Student: This site mixes exposed strand backbone, glycines and tyrosines with a scattering of arginines and lysines. How does a minibinder cover the nonpolar parts while accommodating the charges? The target is a DUF4440 domain-containing protein from Phenylobacterium.

Target sequence: MMRTLFLIGLLALGEPALAAAPTRLTEPAVRDFVGRQSKAWNAGDLGRYFALFAPGATFTDQGRAKDGRVVPYGTSTLAEARAQTRRARAKSKVAETTLISRIEIAPDGRSARVVAGEQIVLTTAGRARHLCAERVQTLIATPAGLRSKGQTDTYGPCR

Starting binder: MIKTYKIIDKDDPDNSFEVEVDVDPDDDVYIGVRKSKKGNGVVAFFFPGGDLEIHLVDKNGKDVTVGSSSDYSSEEEYLAEASKKVKEL

Computed backbone of the complex, before any changes:
Amino acid sequence: MMRTLFLIGLLALGEPALAAAPTRLTEPAVRDFVGRQSKAWNAGDLGRYFALFAPGATFTDQGRAKDGRVVPYGTSTLAEARAQTRRARAKSKVAETTLISRIEIAPDGRSARVVAGEQIVLTTAGRARHLCAERVQTLIATPAGLRSKGQTDTYGPCR
Amino acid sequence: MIKTYKIIDKDDPDNSFEVEVDVDPDDDVYIGVRKSKKGNGVVAFFFPGGDLEIHLVDKNGKDVTVGSSSDYSSEEEYLAEASKKVKEL
């Protein structure tokens, strides 16, 4: 009885990194990633939010007029977007509701294009402002998990 | 209804904008867009309640936002500041 080897500990150490890089992106994995983005963003956890982007990520903002004309009005690096967001959050609260409309997984399964509608409420000094955006981003598989290459937001009315 | 906002570079008419915003009472925001002949863009957001937010873009594609009209004593003062800023682009 005293010579029983504790093989259970070795079996517990045998849990491989089953959550290691999947061979292929799936729609559930993409939806989970976007959910993590939205949760971190709405909680104001900017450290967690910006960690979901690749280092070379870019952030492009566009306006869409009612007649359909679209004009870009800014492209930011990850560092610039982080700084801009910190300044904005010092003055305003933001709440976004994300509704994914399309997921396109690349043939090699290593990237996905995501199109989502964003319903945005910005509150500054107790005044709420409402707008919507179409958000397009590309997600990539990395050894550390999914990352976004950035996003293009096209702003317009919520109708 | 169309509201028009003027951003004027007195020294360079090609760097000036008239931005038209189609105000629809059913919309949460009204957005006007324009490009100058020099390729500089403007996007104007007009929110119900009187907030105007103008985004100017420089030749490098960077947002040179002039803040919000609520940061100024009047919309006219805000537009004057935006007109000064456009000369820096």

Tutor: We can compare each candidate with the working design, meaning the best one so far. All the structures and binding outcomes here are computed, and none comes from an experiment.

Student: Would you rate valine 33 to methionine as positive, negative or null for affinity?

Tutor: Strongly negative, by prediction. Val33, on the binder's third strand, rests against target Gly63, Ala65, Arg69 and Val71, and its backbone hydrogen-bonds to Arg69. Methionine reaches much the same patch but loses Arg69, and the binder's Ile31 and Lys35 lose packing too. The longer side chain probably holds the strand away from the target.

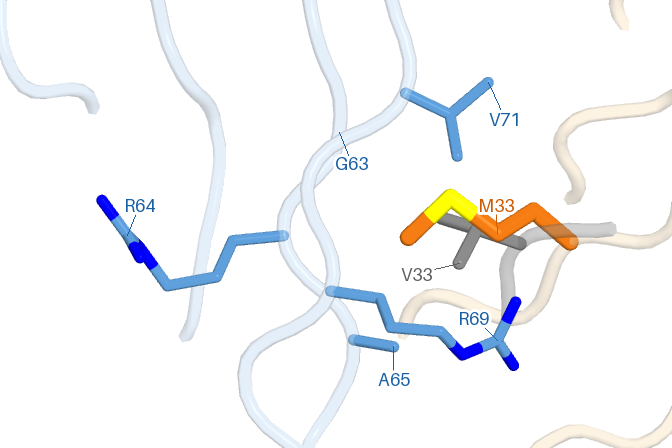
Valine 33 to methionine, with the old side chain gray, the new one orange, and target Gly63, Ala65, Arg69 and Val71 blue. Here and below, any dashes link polar atoms that lie close in one sampled model; the description keeps to bonds found in a majority of the models.

Student: Is binding diminished in the valine 29 to phenylalanine candidate?

Tutor: Yes, predicted binding falls sharply. This loop valine lies against target Leu131 and Pro157. Phenylalanine leaves both for Gly156, which the binder's Ile31 no longer touches. The ring seems too large to sit where valine does.

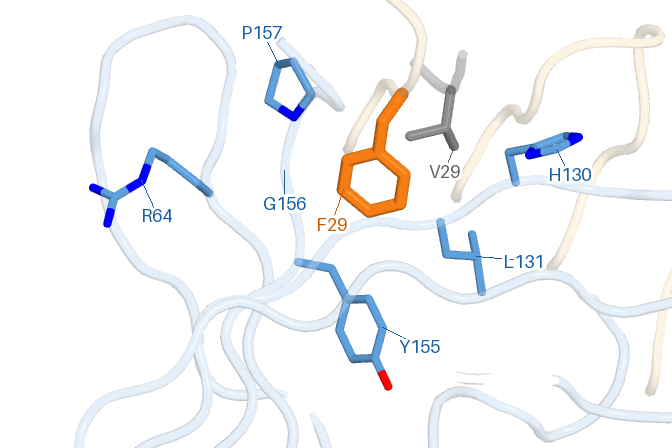
Valine 29 to phenylalanine, near target Leu131, Gly156 and Pro157.

Student: What is the expected affinity change for lysine 62 to leucine?

Tutor: A decrease. Lys62, on the binder's sixth strand, forms a salt bridge with target Glu80 and a hydrogen bond to the backbone of Thr75. A leucine side chain can supply neither, and it finds no lasting contact in exchange.

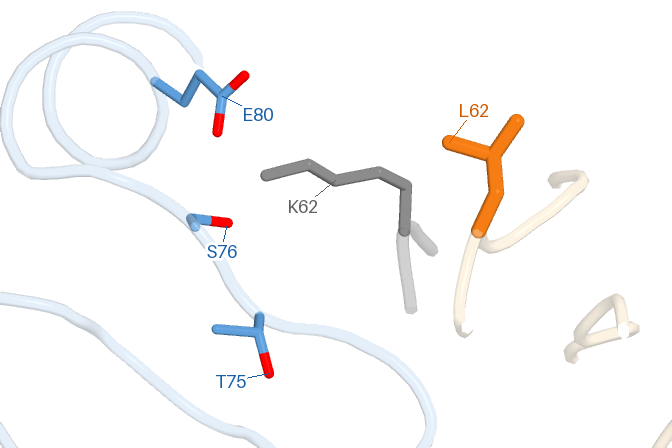
Lysine 62 to leucine, beside target Thr75, Ser76 and Glu80.

Student: How would you rate aspartate 26 to glutamate?

Tutor: Null for predicted affinity, most likely, so aspartate stays. This loop residue pairs with target Arg159, whereas glutamate only grazes it. That salt bridge may be worth little, or a new backbone hydrogen bond from binder Gly49 to target Arg127 may compensate.

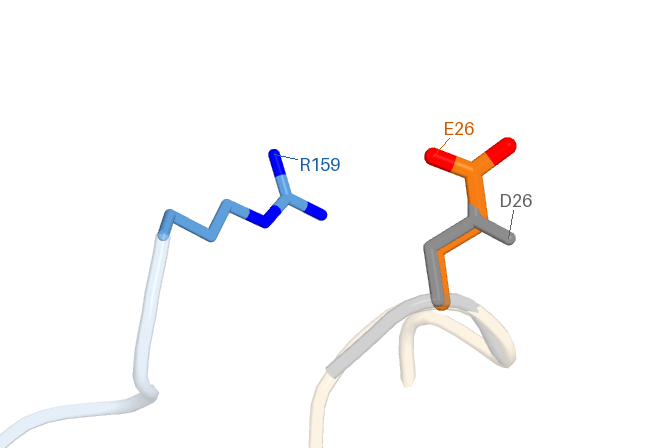
Aspartate 26 to glutamate, with target Arg159.

Student: Does lysine 35 to serine diminish binding?

Tutor: Yes, in the model it does. Lys35, on the binder's third strand, leans on target Val71, which serine scarcely reaches. Farther away, binder Asp24 and Asp27 lose their salt bridges to target Arg159, and binder Val29 leaves target Leu131. Lysine's hydrocarbon stem may be the useful part.

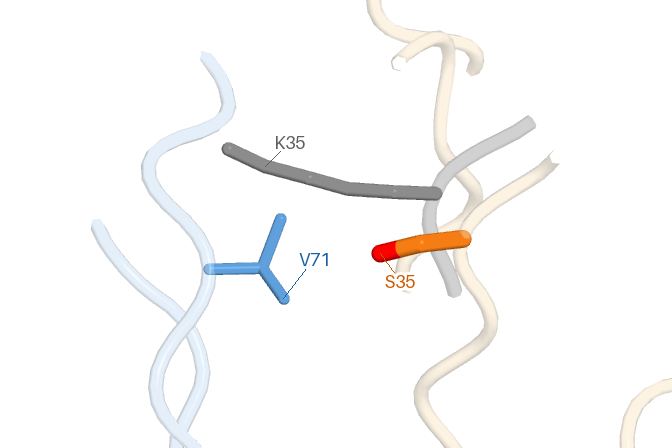
Lysine 35 to serine, next to target Val71.

Student: What change should we expect from aspartate 27 to tryptophan?

Tutor: A large decrease in computed affinity. The loop aspartate touches target Pro157 and pairs with Arg159. Tryptophan touches both but has no charge to offer. Binder Asp24 also loses its bridge to that arginine, and binder Ile31 comes off target Gly63 and Arg64, suggesting that the bulk disturbs the neighbors.

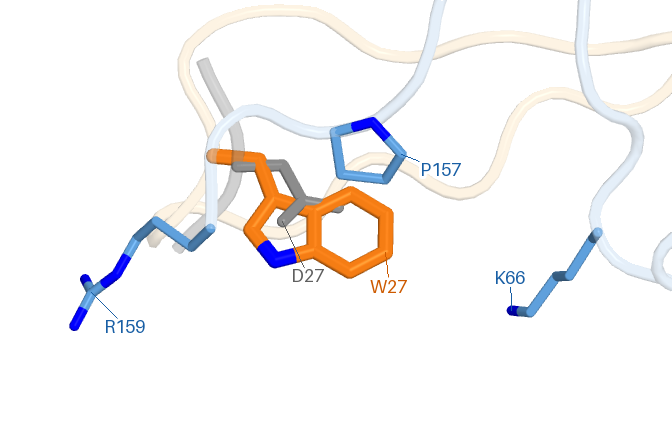
Aspartate 27 to tryptophan, among target Lys66, Pro157 and Arg159.

Student: Is glycine 61 to tryptophan positive, negative or null?

Tutor: The prediction is strongly negative. Gly61, on the binder's sixth strand, makes a backbone-to-backbone hydrogen bond with target Thr75. With tryptophan, the binder cannot be placed reliably, so there are no new contacts to interpret. Glycine plausibly permits a close approach or backbone shape that tryptophan cannot.

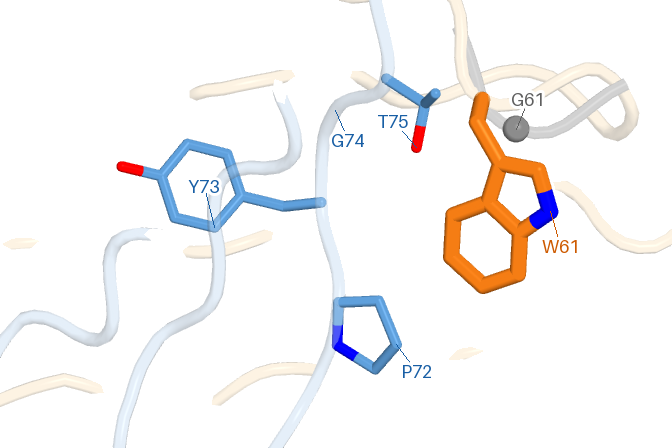
Glycine 61 to tryptophan, alongside target Pro72, Tyr73, Gly74 and Thr75.

Student: Is binding diminished with aspartate 51 to histidine?

Tutor: Yes, the expected loss is large. Asp51, on the binder's fifth strand, forms a salt bridge with target Arg127. The histidine candidate has no trustworthy bound arrangement, so blaming the missing negative charge is reasonable but remains an inference.

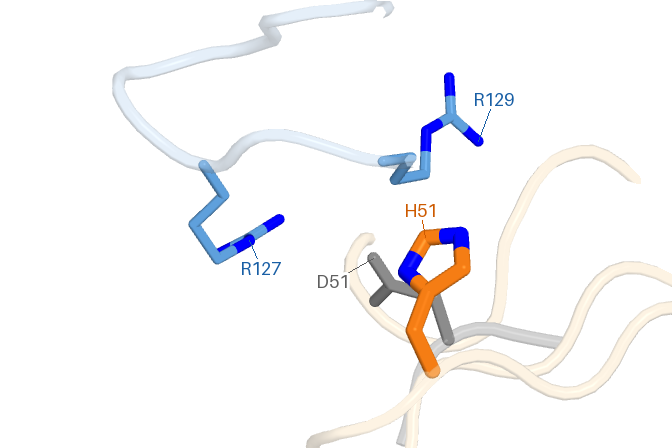
Aspartate 51 to histidine, near target Arg127 and Arg129.

Student: What is the expected affinity change for aspartate 63 to lysine?

Tutor: An increase, and this becomes the working design. On the binder's sixth strand, aspartate lies against target Tyr73, while lysine lightly brushes Tyr73, Gly74 and Gln84. Those faint contacts do not explain the gain, although target Asp61 is nearby and may favor a positive neighbor over a negative one.

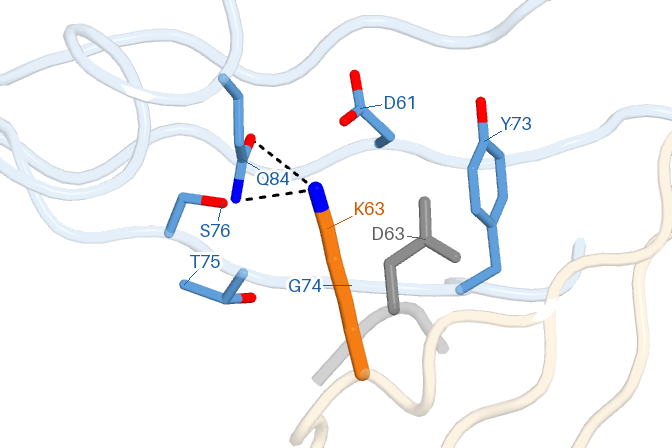
Aspartate 63 to lysine, with target Asp61, Tyr73, Gly74 and Gln84.

Student: How would you rate lysine 63 to serine?

Tutor: Negative for predicted affinity, so lysine stays. Serine keeps glancing contact with target Tyr73 and Gly74 but no longer reaches Gln84. This suggests that lysine contributes reach or charge, beyond simply replacing an acid.

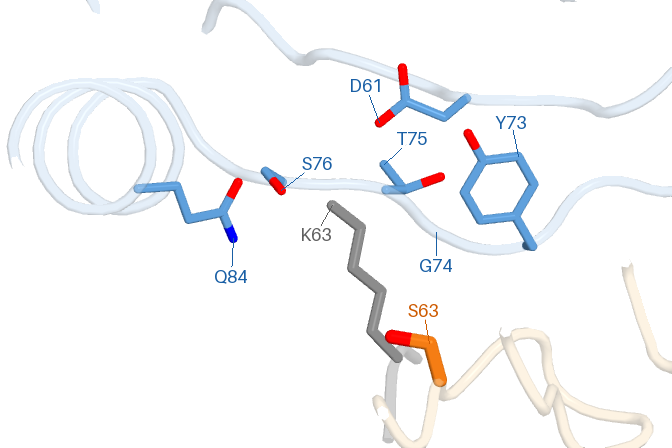
Lysine 63 to serine, near target Asp61, Tyr73, Gly74 and Gln84.

Student: Does valine 57 to serine diminish binding?

Tutor: No, predicted binding is enhanced, and Ser57 joins Lys63 in the working design. Both side chains at this fifth-strand position sit against target Tyr73, but serine adds a hydrogen bond to the backbone of Pro72. Binder Phe45 also regains contact with target Leu131. A small hydroxyl may suit this exposed backbone, though the bond does not appear in every model containing Ser57.

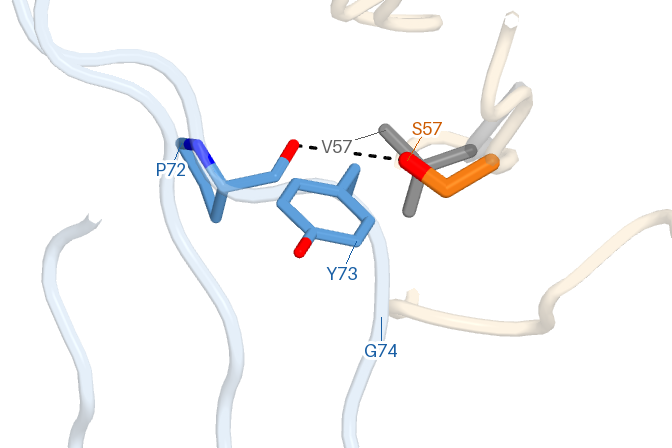
Valine 57 to serine, beside target Pro72, Tyr73 and Gly74.

Student: What should lysine 63 to tyrosine do to affinity?

Tutor: A decrease is expected. In the current working design, Lys63 forms a salt bridge with target Asp61, touches Gly74, and hydrogen-bonds to Ser76 and Gln84. Tyrosine lies against target Tyr73, Gly74 and Gln84 without those polar links. Ring packing apparently cannot replace the charged tip.

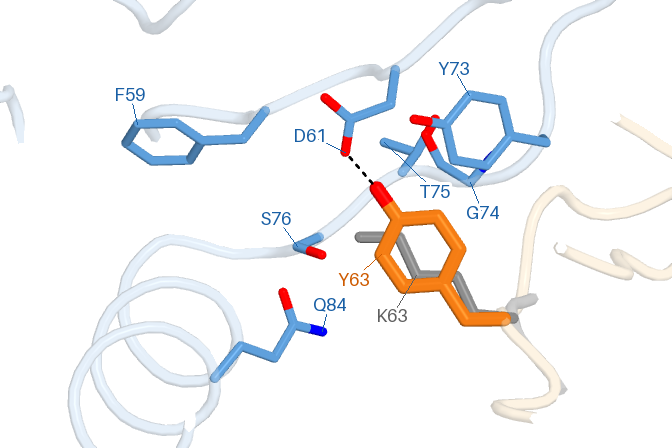
Lysine 63 to tyrosine, among target Asp61, Tyr73, Gly74, Ser76 and Gln84.

Student: Rate phenylalanine 45 to aspartate: positive, negative or null?

Tutor: Strongly negative in the model. Phe45, on the binder's fourth strand, nestles among target Tyr73, Leu131 and Tyr155. Aspartate keeps only Tyr73, adding a hydrogen bond to it, and contacts around the binder's acidic loop rearrange. Putting a charge in this hydrophobic cluster probably costs much more than the bond returns.

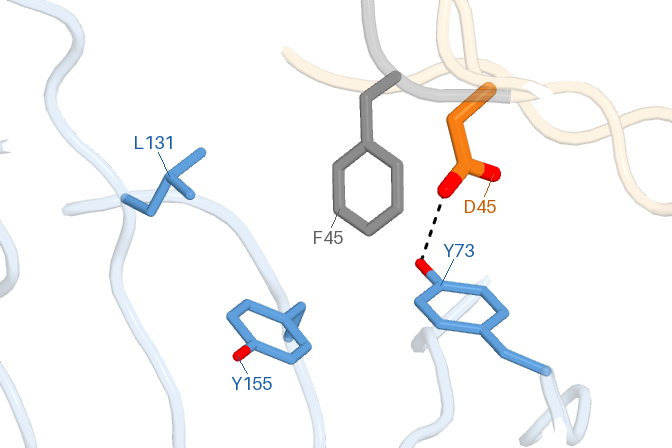
Phenylalanine 45 to aspartate, with target Tyr73, Leu131 and Tyr155.

Student: Is binding diminished by arginine 34 to alanine?

Tutor: No, it is predicted to be enhanced, and Ala34 is carried forward. Either residue at this third-strand position hardly touches target Val71, so the contacts leave the gain unexplained. Removing a positive charge near an arginine-rich surface might help, but that is conjecture.

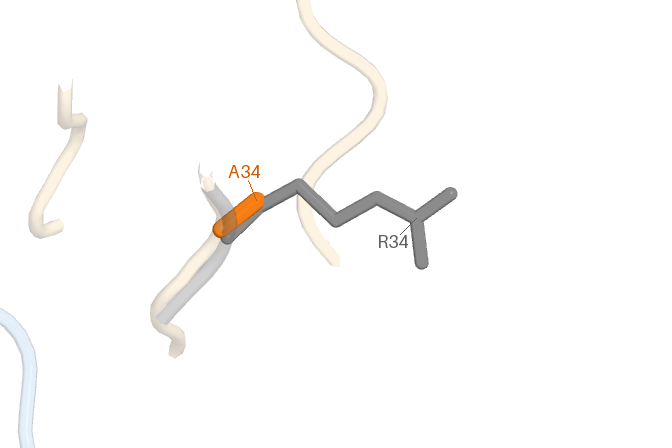
Arginine 34 to alanine, with no target residue close enough to be drawn.

Student: What is the expected affinity change for serine 57 to tryptophan?

Tutor: A large decrease. Serine here simply rests on target Tyr73, while tryptophan touches both Tyr73 and Pro72 and hydrogen-bonds to the proline's backbone. However, binder Val33 loses target Gly63 and Arg69, including its backbone hydrogen bond. The extra local contact seems to come at the expense of the fit elsewhere.

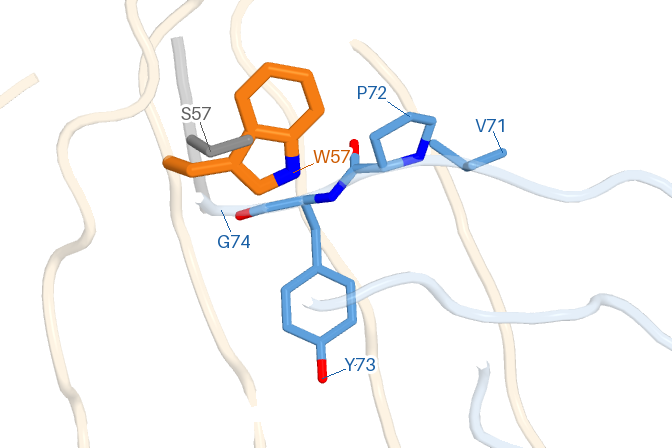
Serine 57 to tryptophan, alongside target Val71, Pro72, Tyr73 and Gly74.

Student: How does lysine 35 to valine rate?

Tutor: Most likely null for predicted affinity, and lysine is retained. Both side chains lean on target Val71. Since serine largely loses that contact and fares worse, nonpolar packing appears to matter more here than charge.

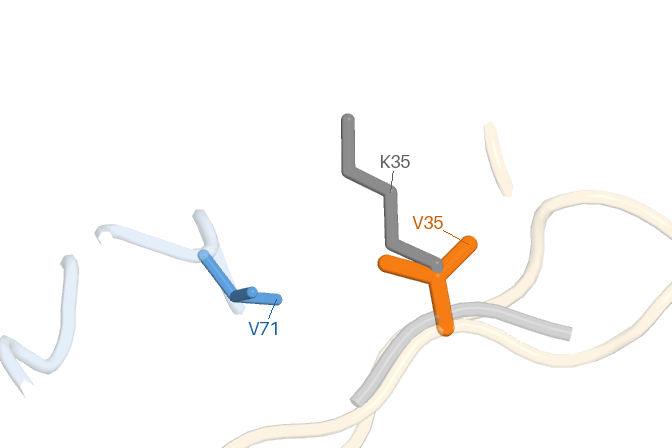
Lysine 35 to valine, next to target Val71.

Student: Does aspartate 24 to asparagine diminish binding?

Tutor: No, computed binding is about the same, and the working design keeps aspartate. In this background the loop residue only skims target Lys66, as does asparagine, so its charge seems dispensable.

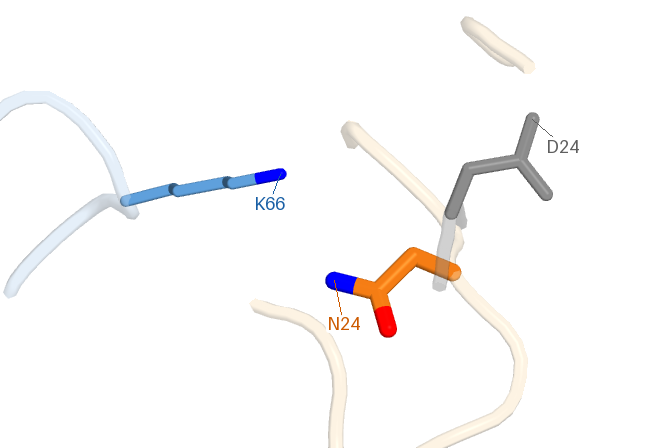
Aspartate 24 to asparagine, near target Lys66.

Student: What affinity change is expected for valine 33 to leucine?

Tutor: A large decrease. Leucine keeps valine's packing partners, target Gly63, Ala65, Arg69 and Val71, but loses the backbone hydrogen bond to Arg69. Binder Ile31 also separates from target Gly63, Arg64 and Tyr155. As with methionine, a longer side chain probably prevents the two backbones from meeting.

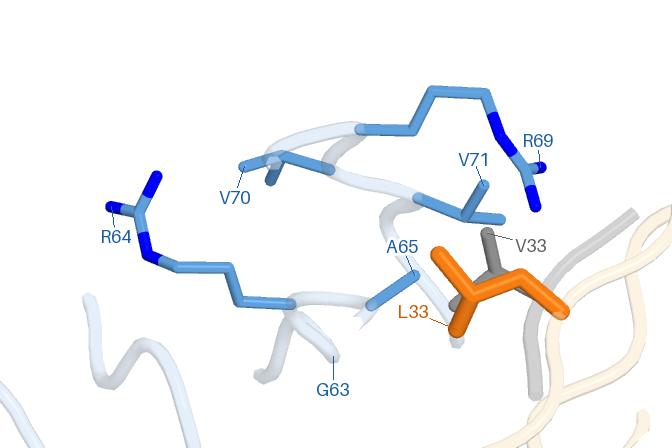
Valine 33 to leucine, among target Gly63, Ala65, Arg69 and Val71.

Student: Which design comes out best overall?

Tutor: The one combining aspartate 63 to lysine, valine 57 to serine and arginine 34 to alanine. Its predicted binding is far better than that of the start, and its interface is modelled with confidence.

Final binder: MIKTYKIIDKDDPDNSFEVEVDVDPDDDVYIGVAKSKKGNGVVAFFFPGGDLEIHLSDKNGKKVTVGSSSDYSSEEEYLAEASKKVKEL

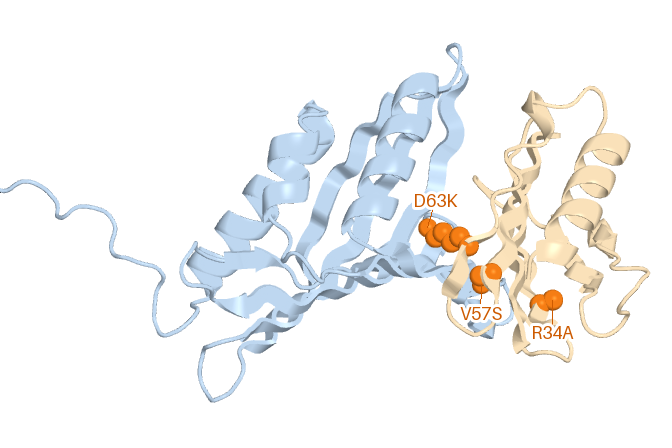
The whole final complex, with the target pale blue, the binder pale orange, and side chains that differ from the start as orange spheres.

Student: So what does this target want from a binder?

Tutor: The predictions favor a closely fitted nonpolar center. Binder Val29, Ile31, Val33 and Val43 cover the surface around target Gly63, Val71 and Pro157, while binder Phe45 meets target Tyr73, Leu131 and Tyr155. Binder position 35 seems to need enough hydrocarbon to reach target Val71. Backbone hydrogen bonds join binder Val33 to target Arg69 and binder Gly61 to target Thr75.

Around that center, they favor lysine at binder position 63, facing target Asp61 and Gln84, with serine at 57 and alanine at 34. Binder Asp27, Asp51 and Lys62 each outperform the one replacement considered, although their starting salt bridges are absent from the final model. Positions 24 and 26 tolerate conservative substitutions.

They disfavor an acid in place of the binder's Phe45, longer side chains at 33, and large rings at 27, 29, 57 or 61. Where a bulkier side chain can be modelled at those positions, it costs contacts elsewhere, so judge each substitution by what it does to the whole interface.